Side-chain requirements of a minibinder against a Paenibacillus phospholipid N-methyltransferase

The target was a phospholipid N-methyltransferase from Paenibacillus, or possibly one domain of it.

Target sequence: MEWLSFLKQYIQGPRWIGAIAPSSKYLAAKMVKDIEFDRASCIVEYGPGTGVFTEMLLANIQPGTVLILIENNARFCRLLRKKYGHLPNLHIIHDSAVHVDQQLQQYGLDKVDYIVSGLPFASLPAEVSLDILAKSRQYLKKDGKFITFQYTLLKRGLLKQFFENVSMTRVYRNLPPAYVFSCSR

The binder was a helical protein of 63 residues.

Starting sequence: MTPRTFLEEVQASGYNSPAAQRFKAEVRNMIESEERNGSVPDEDWRRFTRAFDEFMEELIRQQ

This is the structural model for those sequences.
């Protein structure tokens, strides 16, 4: 098994992510620690999977905050709709994050406060990663943040191409260990 | 995911280099700590993290 397949099994596979024990709560906590929930009007999540970060977001957002989930995997979309489809301010979009601009325009949104990304940039084609990051920067408010995790430092330089400030937190209590990048314009 | 299910996935990968063996050993240590004491100490997590980083660095160099 190639190391890319190993990483995909732990970050994209529904049976692996859905079975994650207490260690994933530490990652989810770090993914949202820089979000000012009392002031956020709109939060977008890329690649929510089984909803580990989604649960943490829902536990903290205000009743009026719009949460938009963009998930390309049909199975995860079905799971998320079953779990959260009744919530009035949560929107689940079955699409690639490369179309985030079109989806936000459809909702009448020209800027969002935060983007939380579970996307495996180490596994995505370079041009797909560049496109997603460019659109993410474009649609973030000036004081907003793009927050993502990676298992290695390989993509730190890629993030720095689009964001002036990139802070990093090491998350030891995760299987496997992770880096959380909090990025601002 | 538990340390035991995580070890099974790493073992299935087929990597047996010295870095892979050190990483697997740290995962086994976490299994023992969890089973013996009901938790995994922070220092075990930190050693595990260092071993993972060394293993990932090796895999990256082989790309």
């Amino acid at each position: 098994m190639e190391w890319l397949s190993f990483l995909k099994q732990y970050i994209q596979g529904p049976r692996w992510i859905g079975a994650i024990a207490p260690s994933s709560k530490y990652l989810a906590a770090k993914m949202v620690k820089d979000i000012e929930f009392d002031r956020a009007s709109c939060i977008v999540e890329y690649g929510p999977g089984t909803g580990v970060f989604t649960e943490m977001l829902l536990a903290n957002i205000q009743p009026g905050t719009v949460l938009i989930l963009i998930e390309n995997n049909a199975r995860f979309c079905r799971l998320l709709r079953k779990k959260y489809g009744h919530l009035p301010n949560l929107h689940i979009i079955h699409d690639s994050a490369v179309h985030v601009d079109q989806q936000l325009q459809q909702y009448g949104l020209d800027k969002v406060d935060y983007i939380v990304s579970g996307l495996p940039f180490a596994s995505l084609p370079a041009e797909v990663s560049l496109d997603i990051l460019a659109k993410s920067r474009q649609y973030l408010k000036k004081d907003g943040k793009f927050i993502t995790f990676q298992y290695t430092l390989l993509k730190r330089g890629l993030l720095k191409q689009f964001f002036e400030n990139v802070s990093m937190t090491r998350v030891y209590r995760n299987l496997p260990p992770a880096y959380v990048f909090s990025c601002s314009r | 995911m538990t340390p035991r299910t995580f070890l099974e996935e790493v073992q299935a990968s087929g990597y047996n280099s010295p870095a892979a063996q050190r990483f697997k050993a740290e995962v086994r240590n976490m299994i023992e700590s969890e089973e013996r004491n009901g938790s995994v100490p922070d220092e075990d997590w930190r050693r595990f993290t260092r071993a993972f980083d060394e293993f990932m660095e090796e895999l990256i160099r082989q790309q």

The site combined the target's helical N-terminal region with a stretch from Arg170 to Pro177 that was mostly loop. The starting design met it chiefly through helices 1 and 3. All structures and outcomes described here were computed, and none was measured in an assay.

1. Relative to the starting design, F52W strengthened the predicted interaction. Like the phenylalanine in helix 3, the new tryptophan rested on the target's Pro176 and Pro177, and its broader face may have covered these rings better. The binder shifted, and its Met1 left the target's Ile20. The change was carried forward.

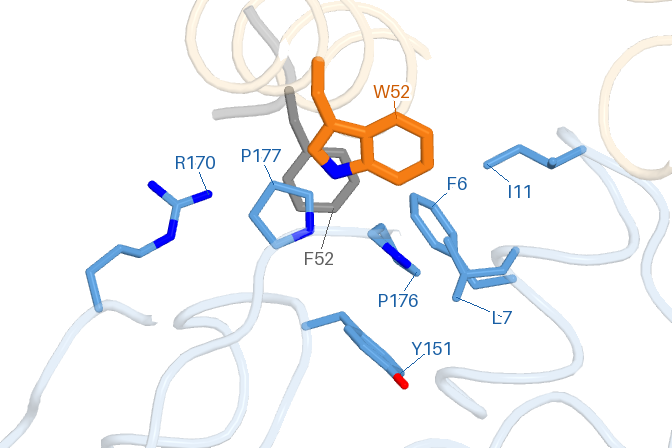
F52W near the target's Tyr151, Pro176 and Pro177, with the old side chain gray, the new one orange and target residues blue. Throughout, dashed lines are the polar contacts of just the one model drawn; the text follows the consensus of the predictions, so the two can differ.

2. The candidate F6Y was predicted to be a large regression from the running best. In helix 1, tyrosine kept phenylalanine's contacts with the target's Leu175 and Pro176, but the binder moved and its Met1 lost Leu175. The added hydroxyl may have been poorly accommodated against this nonpolar surface.

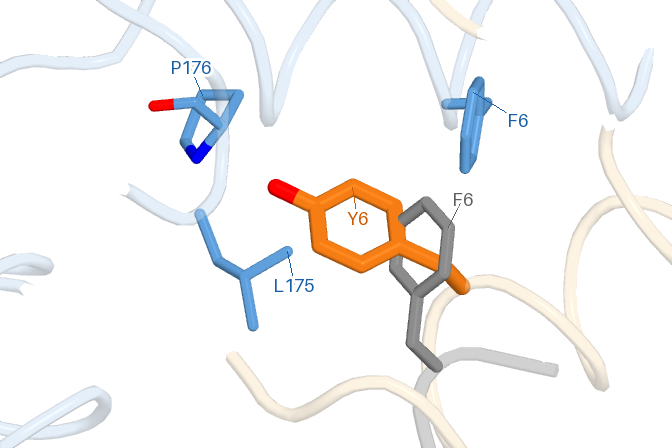
F6Y beside the target's Phe6, Leu175 and Pro176, with the old binder laid onto the new pose.

3. With F6R/E9D/A12L/Q63M, the binder was predicted to bind far less tightly. It could not be placed reliably on the target. Previously, its Phe6 had lain against Leu175 and Pro176 and its Glu9 against Pro14, while Ala12 and Gln63 had made little contact. Putting a charge on the nonpolar patch was a plausible cause, although no change was isolated.

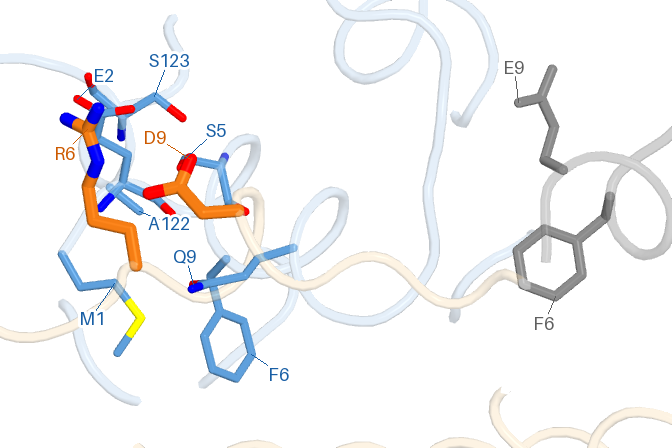
F6R/E9D, laid onto the earlier design's pose, near target residues including Met1, Glu2, Phe6 and Gln9.

4. Variant F6E behaved in the calculations as a severely compromised binder. No dependable binding arrangement emerged. The target's Leu175 and Pro176 side chains offered a carboxylate no polar partner, so glutamate probably gave up the ring's packing without compensation.

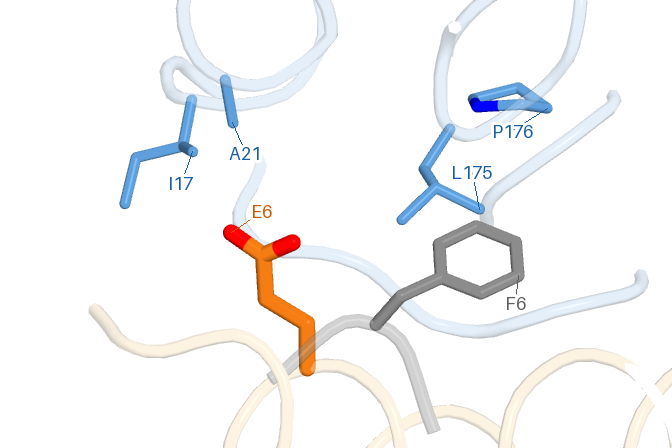
F6E, laid onto the earlier design's pose, near the target's Ile17, Ala21, Leu175 and Pro176.

5. Against the target, F6W made for a much worse predicted binder. Tryptophan retained the target's Leu175 and Pro176, reached its Phe6 and Tyr10, and hydrogen-bonded to the latter. The binder shifted, however, and its Met1 lost Leu175, as with tyrosine. The added contacts did not explain the result, though the larger ring may have disturbed a close fit.

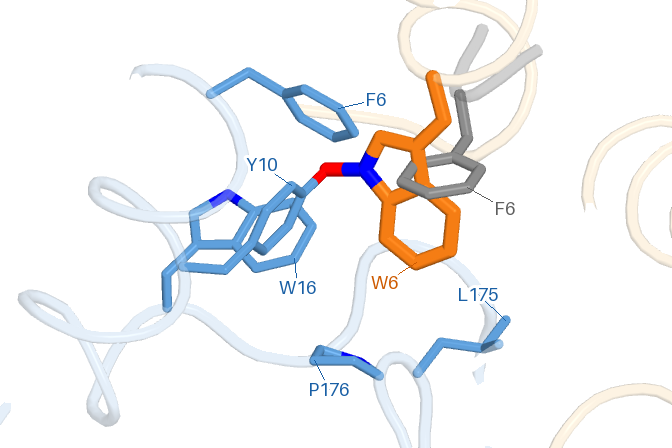
F6W among the target's Phe6, Tyr10, Trp16, Leu175 and Pro176, with the old binder laid onto the new pose.

6. The net result of R46F was essentially unaffected predicted binding. Despite some movement of the binder, phenylalanine in helix 3 leaned on the target's Tyr172 as arginine had. The long arginine chain and the aromatic ring apparently served this tyrosine about equally well.

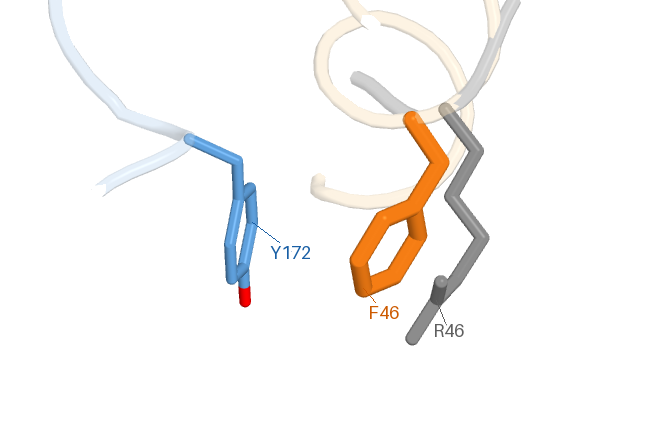
R46F beside the target's Tyr172.

7. Relative to the running best, E9T/D42L/R46W/W52F weakened the predicted interaction. The binder's position 9 exchanged the target's Pro14 for Trp16, Trp46 stayed on Tyr172, and Phe52 added Tyr151 to the proline contacts. Leu42 only grazed the target's Arg173, with which aspartate had formed a salt bridge. Losing that charge pair and undoing F52W could both have contributed.

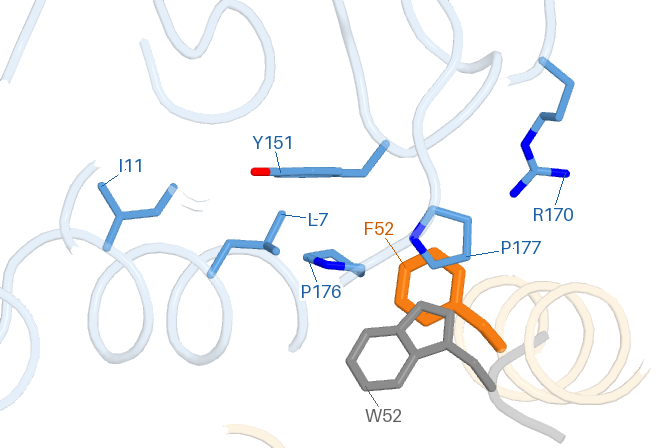
W52F near the target's Leu7, Ile11, Tyr151, Pro176 and Pro177.

8. The candidate T2V was predicted to fall far behind the running best. The binder's Thr2, in the loop before helix 1, had only brushed the target's Leu175, yet the valine variant found no reliable placement. So slight a contact did not explain the loss. Threonine often caps a helix through its hydroxyl, which valine lacks, so the cause may have lain within the binder.

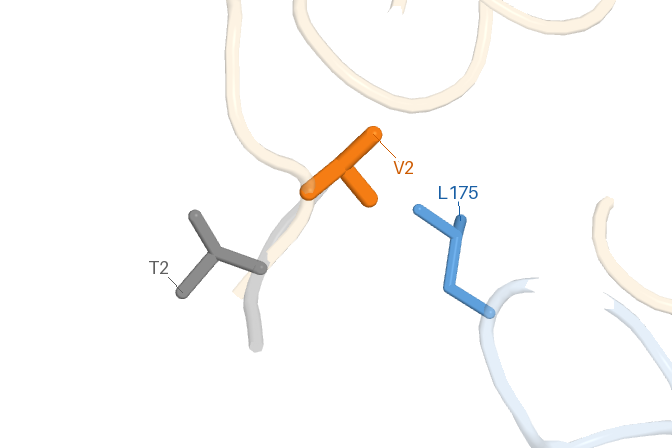
T2V near the target's Leu175.

9. With F6V, the binder was expected to bind far less tightly. Its position on the target became uncertain. Valine was nonpolar but probably too short to replace the ring against the target's Leu175 and Pro176. Together, the replacements at position 6 suggested that both the shape and the nonpolar character of phenylalanine mattered.

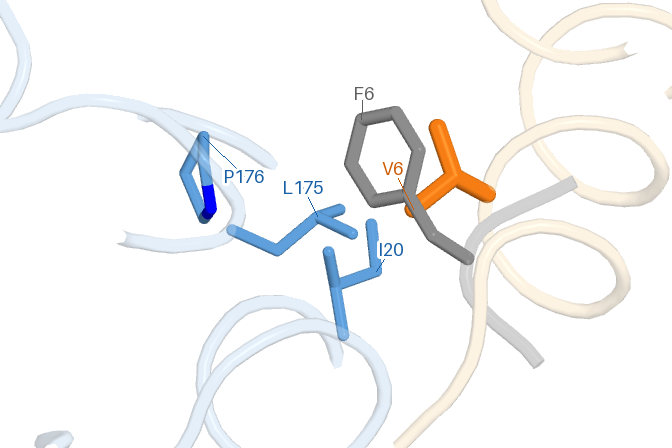
F6V near the target's Ile20, Leu175 and Pro176.

10. Variant F48M was predicted to be an improved binder. Methionine in helix 3 kept phenylalanine's contacts with the target's Leu175 and Pro177, and its flexibility may have let the binder settle more favorably. The binder's Trp52 gained a hydrogen bond to the backbone of Tyr151, its Met56 reached Thr152, and its Val27 met Leu175, which its Met1 and Trp45 left. The change was carried forward.

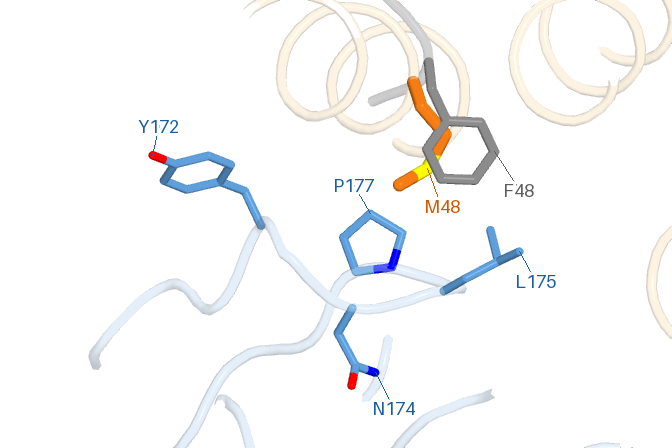
F48M beside the target's Tyr172, Asn174, Leu175 and Pro177.

11. Against the target, T5Q left the binder about unchanged in predicted strength. Neither threonine nor glutamine at this helix 1 position touched the target consistently, although the binder's Asp42 gained some packing against Arg173. The change was not retained.

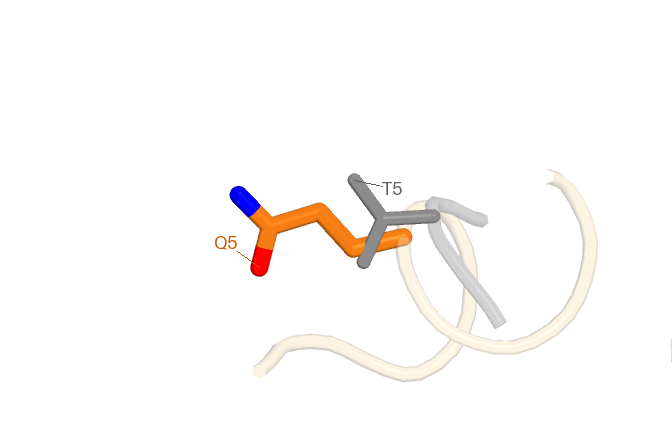
T5Q, with no target residue close enough to be drawn.

12. The net result of V40D was poorer predicted binding. Both side chains, in the loop before helix 3, made only marginal contact with the target's Arg173, and aspartate formed no salt bridge to it. The binder's Met1 gained contacts with Ala19 and its Leu59 with Leu7, so the contacts left the decline unexplained.

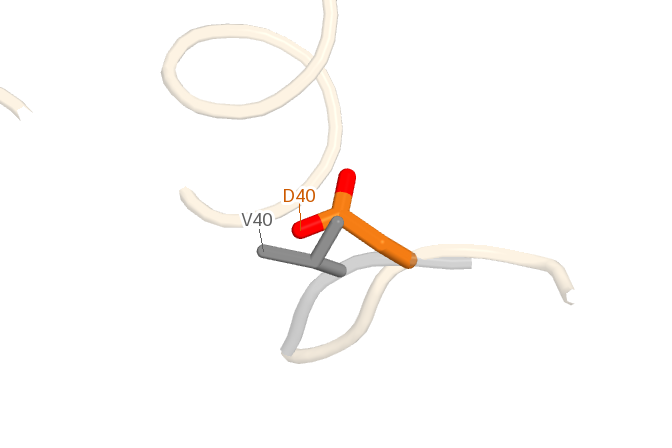
V40D, with no target residue near enough to be shown.

13. Relative to the running best, M1D/M48Q/D53L/F55V made the predicted interaction far weaker. No credible complex was obtained. Polar residues replaced the binder's Met1, which had touched the target's Trp16, and Met48, which had covered Leu175 and Pro177. Leucine removed the charge that had paired Asp53 with the target's Arg170, whereas Phe55 had lacked a consistent contact. These effects could not be separated.

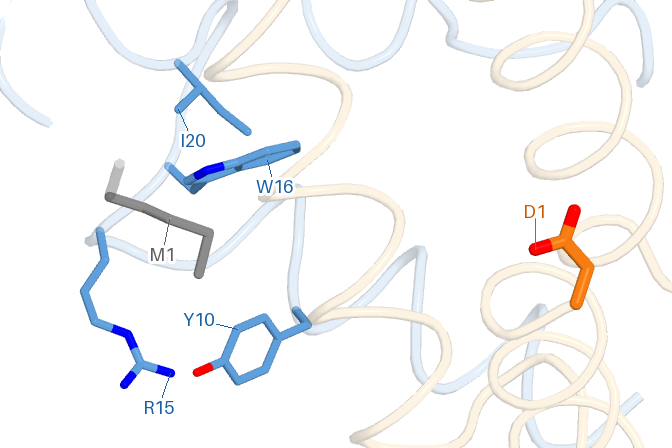
M1D, laid onto the earlier design's pose, near the target's Tyr10, Arg15, Trp16 and Ile20.

14. The candidate T5Q/E9I/Y15K/W52F was a predicted improvement on the running best. Positions 5 and 15 had lacked lasting contacts, but in the shifted complex Gln5 met the target's Trp16 and Lys15 lay against Trp3. Ile9 added the target's Ile11 to glutamate's contact with Tyr10, a suitable setting for a nonpolar side chain. Phe52 lost the hydrogen bond to Tyr151 but packed against that residue, Trp3 and the prolines. The binder's Glu8 also formed a salt bridge with Arg15, and its Ser13 a hydrogen bond with Trp3. Since T5Q alone had been neutral and W52F had appeared in a weaker candidate, no single change could be credited. The whole set was carried forward.

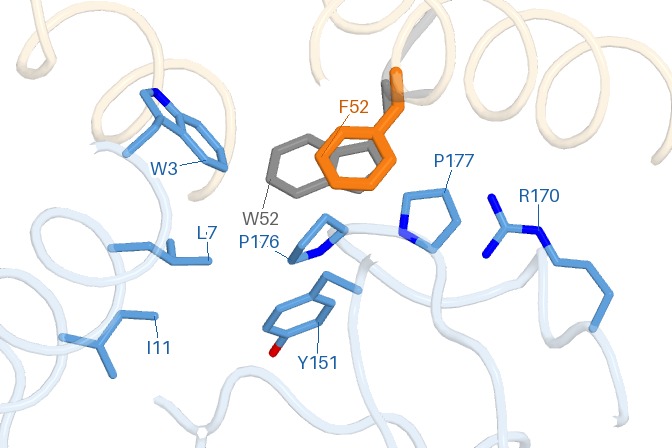
W52F among the target's Trp3, Leu7, Ile11, Tyr151, Pro176 and Pro177.

15. With I9E/A12V/D53E/M56I, the binder was predicted to bind far less tightly. It no longer had a well-defined placement. Its Ile9 and Ala12 had contacted the target's Tyr10, its Asp53 had paired with Arg170, and its Met56 had reached Met1, Trp3, Leu4 and Thr152. Restoring a charge at position 9, lengthening the acid or introducing branched side chains could each have disrupted this fit.

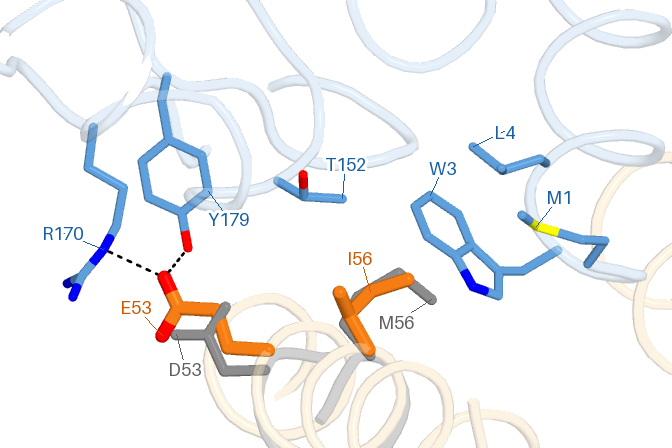
M56I/D53E near the target's Met1, Trp3, Leu4, Thr152, Arg170 and Tyr179.

The best design overall was candidate 14, which differed from the start by T5Q/E9I/Y15K/F48M. Its interface was modelled with confidence, and its predicted binding was far better than that of the starting design.

Final sequence: MTPRQFLEIVQASGKNSPAAQRFKAEVRNMIESEERNGSVPDEDWRRMTRAFDEFMEELIRQQ

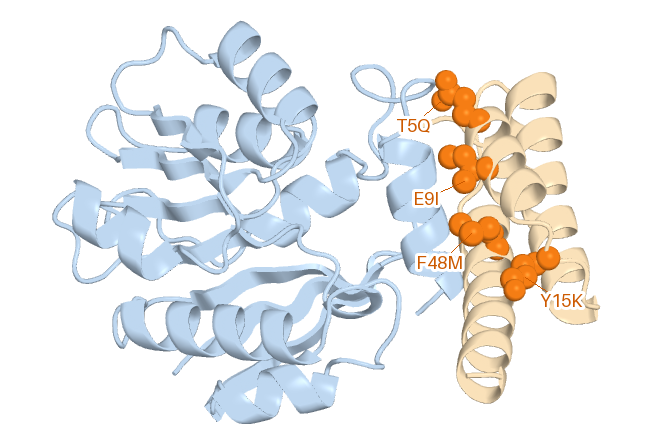
The final complex, with the target pale blue, the binder pale orange and side chains differing from the start shown as orange spheres.

The predictions favored nonpolar coverage of the target's Leu175, Pro176 and Pro177, with phenylalanine at binder position 6, flexible methionine at 48 and an aromatic ring at 52, where the preferred ring seemed to depend on context. The best design also placed Ile9 against the target's Tyr10 and Ile11, and surrounded Trp3 with Ser13, Lys15, Phe55, Met56 and Leu59, although none of these was tested alone. Its Trp45 and Thr49 lay on the target's Tyr172, as did position 46, which accepted arginine or phenylalanine. Its acidic Glu8, Asp42 and Asp53 paired with the target's Arg15, Arg173 and Arg170, respectively. The predictions argued against smaller, larger or charged residues at position 6, valine in place of Thr2, and aspartate at 40. Less directly, they discouraged removing the acids at 42 and 53 or making position 48 polar.